Side-chain swaps in a nanobody against a Pseudomonas DUF1652 protein

The binder covered a mostly helical surface of a DUF1652 domain-containing protein from Pseudomonas, where a hydrophobic patch lay among serines, asparagines and a few charged side chains.

Target sequence: MFLSALELRNIVESSFLPKRCQCTLSPDLSMTVKVYSDNETDHLDLCVTGIDAHRLNGCREINHLIAELRTDLEHKTHSQLLSPKSKAH

Starting nanobody (VHH): EVQLVESGGGLVQAGGSLRLSCAASGRTFNILNVGWFRQAPGKERTFVARINLFIDDTYYADSVKGRFTISRDNAKNTVYLQMNSLKPEDTAIYYCAAQDLSSSSLEYQYWGQGTQVTVSS

Predicted structure:
Amino acid sequence: MFLSALELRNIVESSFLPKRCQCTLSPDLSMTVKVYSDNETDHLDLCVTGIDAHRLNGCREINHLIAELRTDLEHKTHSQLLSPKSKAH
Amino acid sequence: EVQLVESGGGLVQAGGSLRLSCAASGRTFNILNVGWFRQAPGKERTFVARINLFIDDTYYADSVKGRFTISRDNAKNTVYLQMNSLKPEDTAIYYCAAQDLSSSSLEYQYWGQGTQVTVSS
Repeated sequence: MFLSALELRNIVESSFLPKRCQCTLSPDLSMTVKVYSDNETDHLDLCVTGIDAHRLNGCREINHLIAELRTDLEHKTHSQLLSPKSKAH
Repeated sequence: EVQLVESGGGLVQAGGSLRLSCAASGRTFNILNVGWFRQAPGKERTFVARINLFIDDTYYADSVKGRFTISRDNAKNTVYLQMNSLKPEDTAIYYCAAQDLSSSSLEYQYWGQGTQVTVSS
């Protein structure tokens, strides 16, 4: 089973709701995923560029990508909670 | 086109359980996000849970996490919401809704008629 570029974008973007997510795909199949903060429109919680979309053909590969992005997002949020006024992990 | 029919609502005492069903008919069951929403009297409709049927990814509102479980049965083209440890504040009309992931619009385009859940104290 293969996905269109539109279907792939929709799966990735909808995986982060209620957070707003923008997934873009360049002509050379390099993908960028931006996940925005809940509290302001233009603040990014995550921005990952250079994702190789050639390999994103099935549910296993897409699940792996989403899991990696969620891990990155959690580390970003965890880092923010551990700012100079928070206890170390 | 996707048609959604909810069932399984009813009256239950606090601490009890119910399972809601959302039967989907249409051509492309596995390329959908299917969600449950609820609306209490005088309140806005709010998100409860959703499942992406292509990758089996789930997400829950904080108010139901740990108590509700969303799942699916491909053979029956049906999505379930198992609701445990029910509280009076869970009382609402529950709606099943679907996003067609092959569409240029990511709105929940298809909605069922709703099923009433009443939790008595």

All structures and outcomes here were computed, and none was checked at the bench. Numbering is sequential along each chain and follows no antibody scheme.

At the start, the binder's CDR2 laid F54 and I55 on the hydrophobic patch and paired D57 with target R70. Its CDR3 made backbone hydrogen bonds to target N10, while N33 in CDR1 hydrogen-bonded to target S14.

Round 1 swapped R to K at position 50 in CDR2, and the predicted complex was looser than with the starting design. Arginine had hydrogen-bonded to the backbone of target S14 and S15. Lysine escaped the nearby positive charge of target R70 but bonded only to S14, suggesting that arginine's reach outweighed the repulsion.

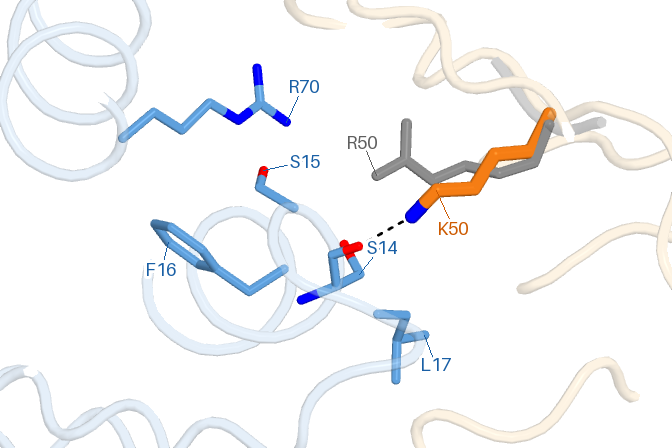
R to K at position 50 near target S14, S15 and R70, with the old side chain gray, the new one orange and target residues blue. Each close-up shows one of several predicted models, with close polar atoms joined by dashes; the text counts only contacts that most of the models share.

With N to Q at position 52 in round 2, the binder appeared in the model to outbind the starting design. This CDR2 asparagine had only grazed target I11 and S14. Glutamine, a methylene longer, rested against target I11 and hydrogen-bonded to its backbone and to S14 and S15. That probably repaid the loss of binder N33's hydrogen bond, and the swap was kept.

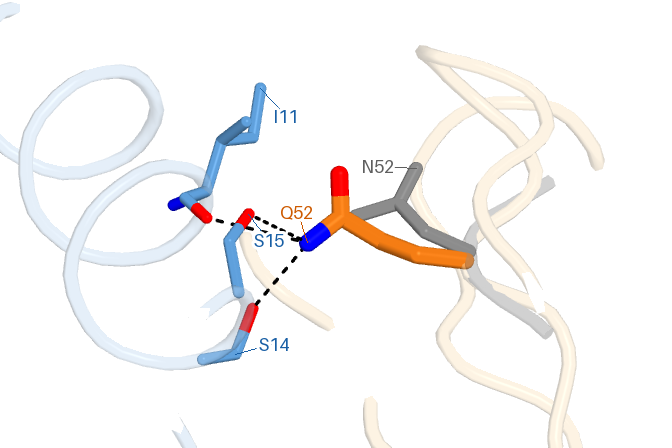
N to Q at position 52 beside target I11, S14 and S15.

In round 3, S to D at position 102 in CDR3 was predicted to leave the binder holding less tightly than the best design so far. Serine had sat against target E7, so aspartate brought two negative charges together, a plausible penalty in this pose.

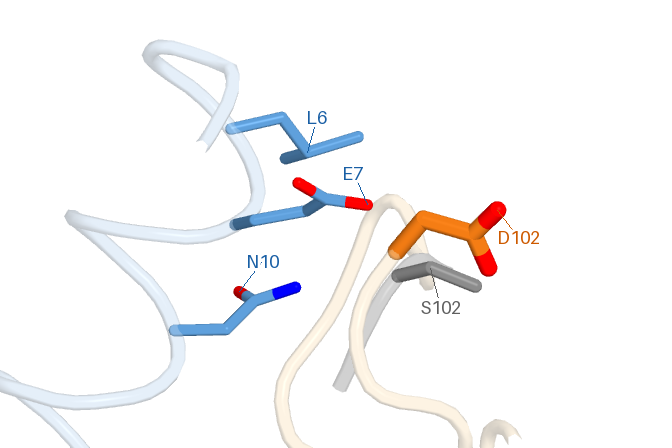
S to D at position 102 near target L6, E7 and N10.

Round 4 swapped I to K at position 31 in CDR1, giving, by the model's reckoning, about as good a binder as the best design so far. Isoleucine had touched target E7 and I11. Lysine left I11, reached target M1 and the F2 backbone, and formed a salt bridge with E7. Such polar gains may only offset the cost of shedding water. Isoleucine stayed.

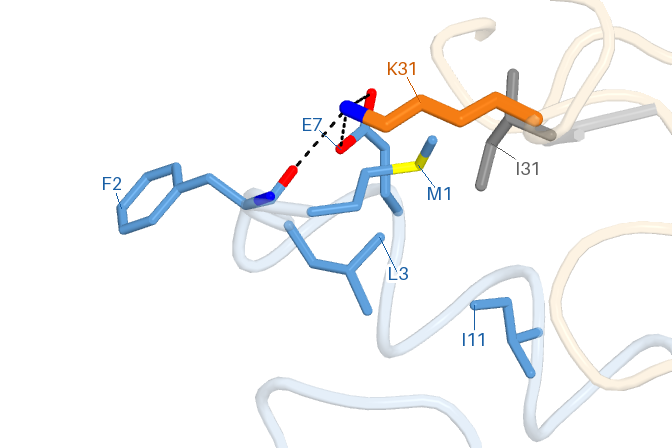
I to K at position 31 among target M1, F2, E7 and I11.

Round 5 combined Q to G at position 52, I to Q at position 55 and D to V at position 57, and the modelled complex formed far less readily. No reliable pose emerged. The swaps removed side chains that had served the target's serines, hydrophobic patch and R70, so blame could not be divided.

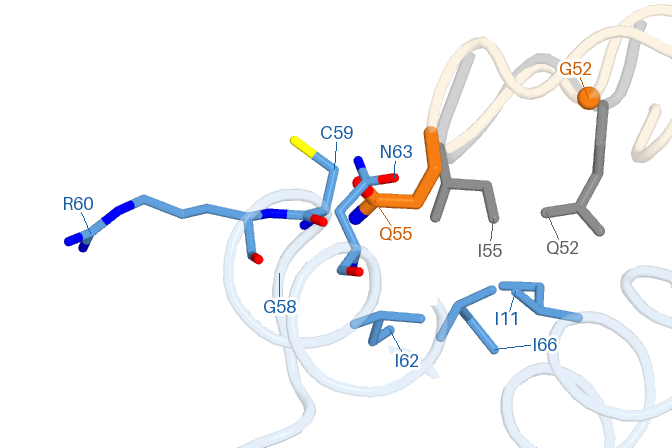
I to Q at position 55 and Q to G at position 52, overlaid on the earlier pose near target I11, C59, I62 and N63.

In round 6, F to Y at position 54 and I to L at position 55 resulted in a loss of predicted affinity. Tyrosine kept most of phenylalanine's neighbours but lost target M1 and G58. Leucine covered the same residues as isoleucine, without the backbone hydrogen bond to target N63. A hydroxyl may suit this greasy patch poorly, though it was not tested alone.

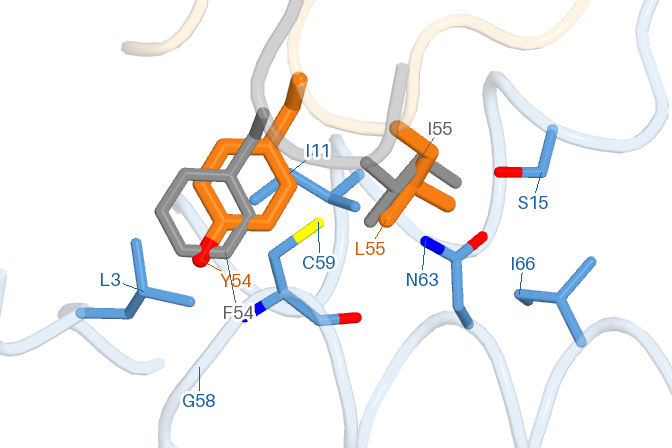
F to Y at position 54 and I to L at position 55 near target L3, I11, C59 and N63.

Round 7 brought N to V at position 33, S to D at position 102 and S to P at position 104, and the computed complex was tighter than with the best design so far. Asparagine had only skimmed target S14, whereas valine met target L17. Binder L32 also settled against target N10 and I11, and the binder's framework F47 against target P18. In CDR3, D102 and P104 made only glancing contact, and the earlier repulsion from target E7 was not seen. The new hydrophobic contacts were a plausible cause, but all three swaps went forward together.

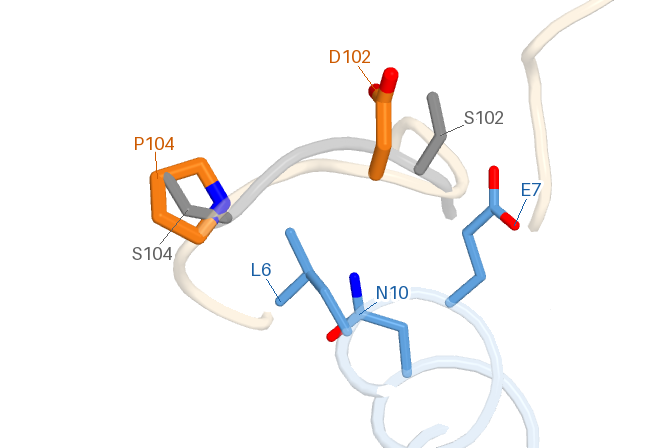
S to D at position 102 and S to P at position 104 near target L6, E7 and N10.

With I to L at position 55 and L to I at position 106 in round 8, the binder was predicted to outbind the best design so far. Position 55 traded target I66 for I11 and I62, keeping C59 and N63, while position 106 in CDR3 added target S14 to E13. Both swaps were kept, so leucine at 55 was acceptable in this setting.

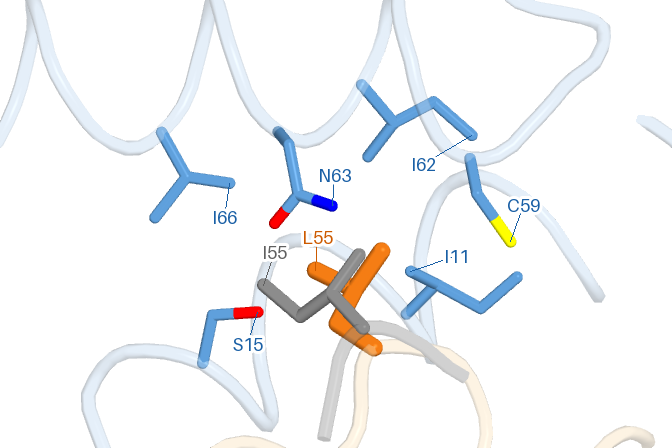
I to L at position 55 among target I11, C59, I62 and N63.

In round 9, V to A at position 33 and S to Y at position 103 left the modelled binder holding far less tightly. Alanine no longer reached target L17, and binder R50 lost its hydrogen bonds to the backbone of target S15 and L17. Tyrosine preserved the backbone bond to target N10, which pointed tentatively toward alanine as the problem.

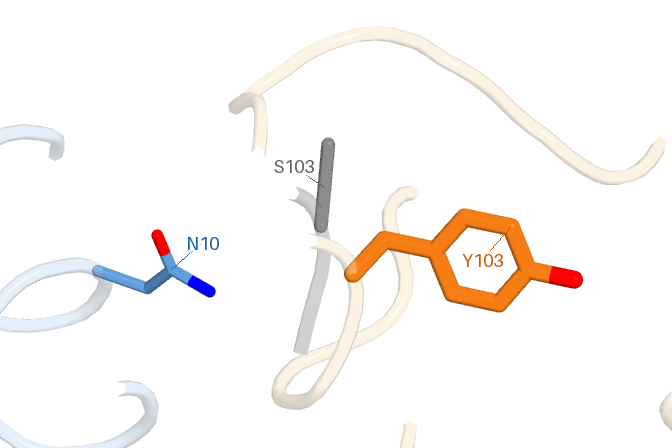
S to Y at position 103 beside target N10.

Round 10 combined V to N at position 33, L to F at position 55 and D to N at position 57, which the model reckoned a far weaker binder. It could not be placed with confidence. Losing valine's contact with target L17, crowding the hydrophobic patch and giving up the salt bridge to target R70 could each have contributed.

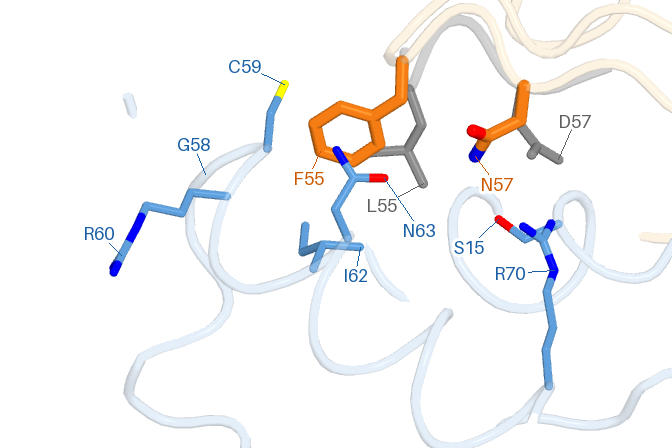
L to F at position 55 and D to N at position 57, overlaid on the earlier pose near target C59, I62, N63 and R70.

Upon swapping L to F at position 32 in round 11, the predicted complex formed far less readily. The ring kept leucine's contacts with target N10 and I11 and added S14, but binder V33 lost target L17 and binder F54 lost target I62. Extra bulk in CDR1 apparently unsettled other parts of the interface.

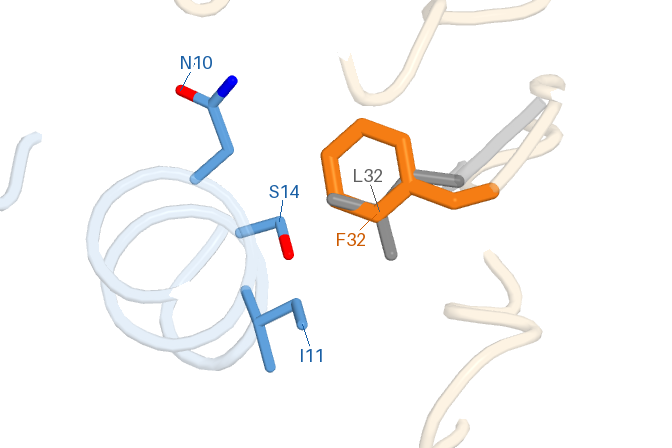
L to F at position 32 against target N10, I11 and S14.

Round 12 returned I to L at position 106, and predicted affinity was essentially neither gained nor lost. Leucine kept target E13 and S14 and added L17, suggesting room for either shape. Isoleucine stayed.

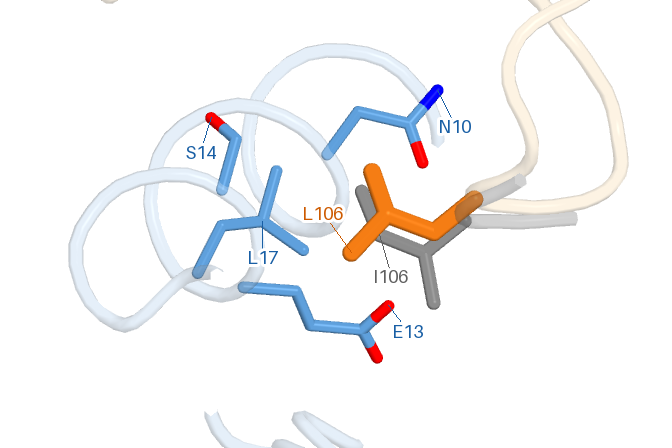
I to L at position 106 near target E13, S14 and L17.

Round 13 swapped V to M at position 33, and the complex was expected to be far looser than with the best design so far. Methionine touched target S14 as well as L17, but binder F47 lost target P18, and binder R50 lost its bond to target S15 and its packing against L17. The longer side chain probably crowded its neighbours.

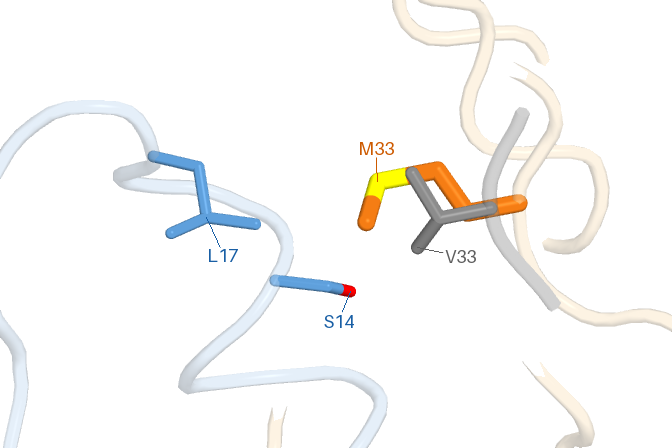
V to M at position 33 beside target S14 and L17.

With L to Y at position 32 in round 14, the binder appeared in the model to fall far short of the best design so far. Tyrosine added a hydrogen bond to the target's N10 backbone, yet the same contacts were lost as with phenylalanine, and both rings left binder D102 near target E7. Size again seemed to be the trouble.

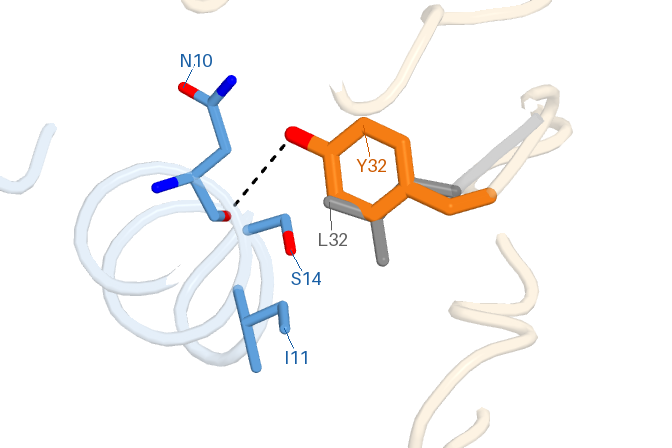
L to Y at position 32 against target N10, I11 and S14.

In round 15, Q to I at position 99 in CDR3 was predicted to leave the binder holding more tightly, and it was kept. Neither side chain did more than brush the target near L17, so direct contacts did not explain the gain. The effect may have been indirect, since binder I106 picked up target N10 and L17, although binder F54 lost target I62.

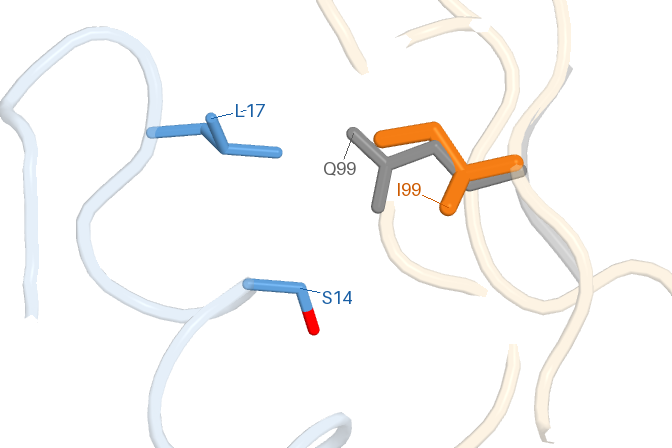
Q to I at position 99 near target S14 and L17.

Round 16 combined L to W at position 101, S to Y at position 103 and Y to Q at position 108, by the model's estimate a far weaker binder than the best design so far. Tryptophan kept leucine's contacts with target E7, N10 and I11, but position 103 lost its backbone bond to N10, and position 108 its faint touch on target L17. Added bulk may have shifted CDR3, though no swap was isolated.

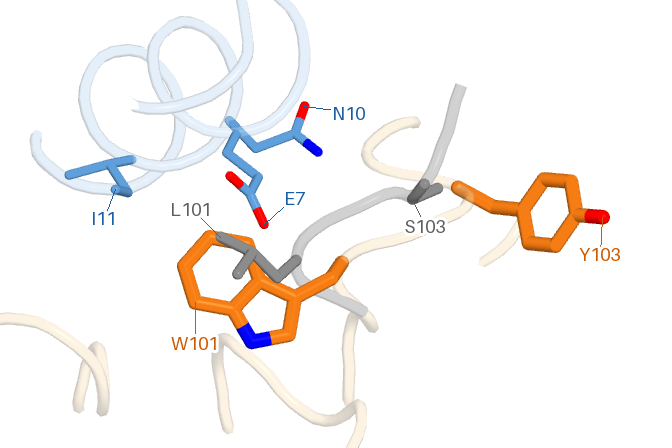
L to W at position 101 and S to Y at position 103 near target E7, N10 and I11.

After L to I at position 32, Q to I at position 52 and D to Y at position 57 in round 17, the computed complex formed far less readily. There was no trustworthy pose to inspect, but isoleucine could not supply glutamine's hydrogen bonds, nor tyrosine the charge opposite target R70.

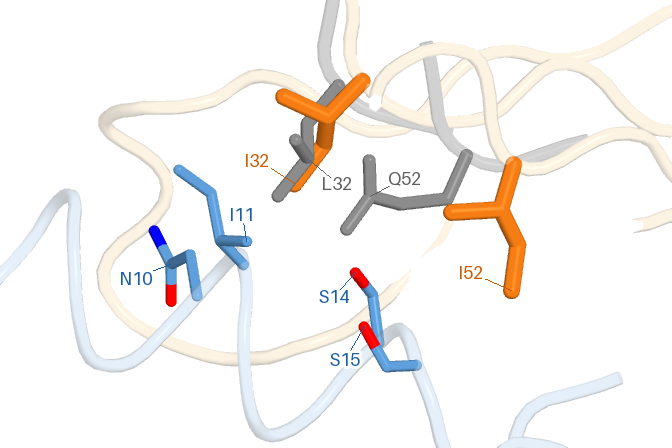
L to I at position 32 and Q to I at position 52, overlaid on the earlier pose near target N10, I11, S14 and S15.

In round 18, L to T at position 32, D to R at position 102 and S to L at position 103 resulted in a large loss of predicted affinity. Threonine scarcely reached target N10 and I11, arginine found no salt bridge, and position 103 lost its backbone bond to N10. The combination probably loosened the fit along that helix.

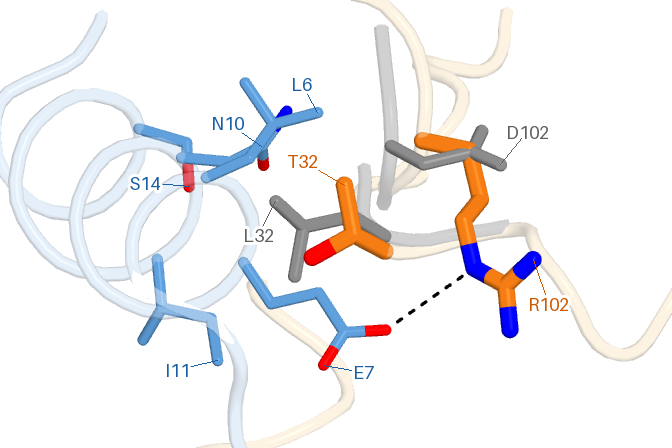
L to T at position 32 and D to R at position 102 near target L6, E7, N10 and I11.

The overall best was the round 15 design, predicted to bind far better than the start. It carried the new residues V33, Q52, L55, I99, D102, P104 and I106.

Final sequence: EVQLVESGGGLVQAGGSLRLSCAASGRTFNILVVGWFRQAPGKERTFVARIQLFLDDTYYADSVKGRFTISRDNAKNTVYLQMNSLKPEDTAIYYCAAIDLDSPSIEYQYWGQGTQVTVSS

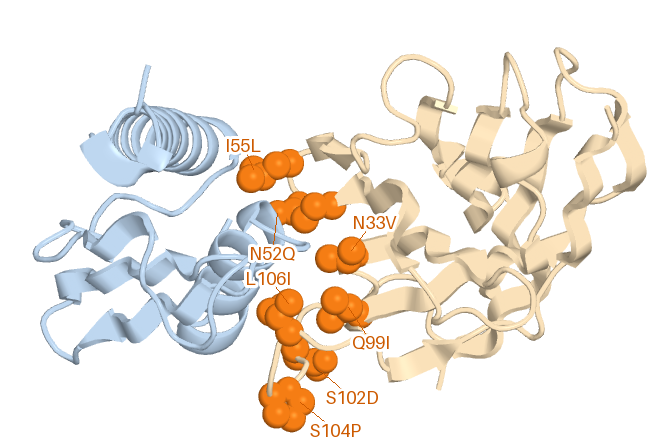
The whole final complex, with the target pale blue, the binder pale orange and side chains that differ from the start as orange spheres.

The predictions favored a binder that covered the target's hydrophobic patch around I11 and C59 with phenylalanine at 54 and an aliphatic side chain at 55. Beside these, they favored polar groups with enough reach: glutamine at 52 for target S14 and S15, and arginine at 50 for the nearby backbone. Aspartate at 57 paired with target R70, and every variant lacking it fared far worse, though always alongside other swaps.

Along the target's N10 to L17 stretch, the preference was for moderately sized hydrophobic residues on the binder: leucine at 32 and 101, valine at 33, isoleucine at 99 and either leucine or isoleucine at 106, with serine at 103 holding its backbone bond to target N10. The predictions argued against aromatic rings at 32, methionine at 33, an acid pressed close to target E7 and, less certainly, bulky residues at 103. On this surface, a larger side chain that touched more of the target often cost its neighbours their contacts.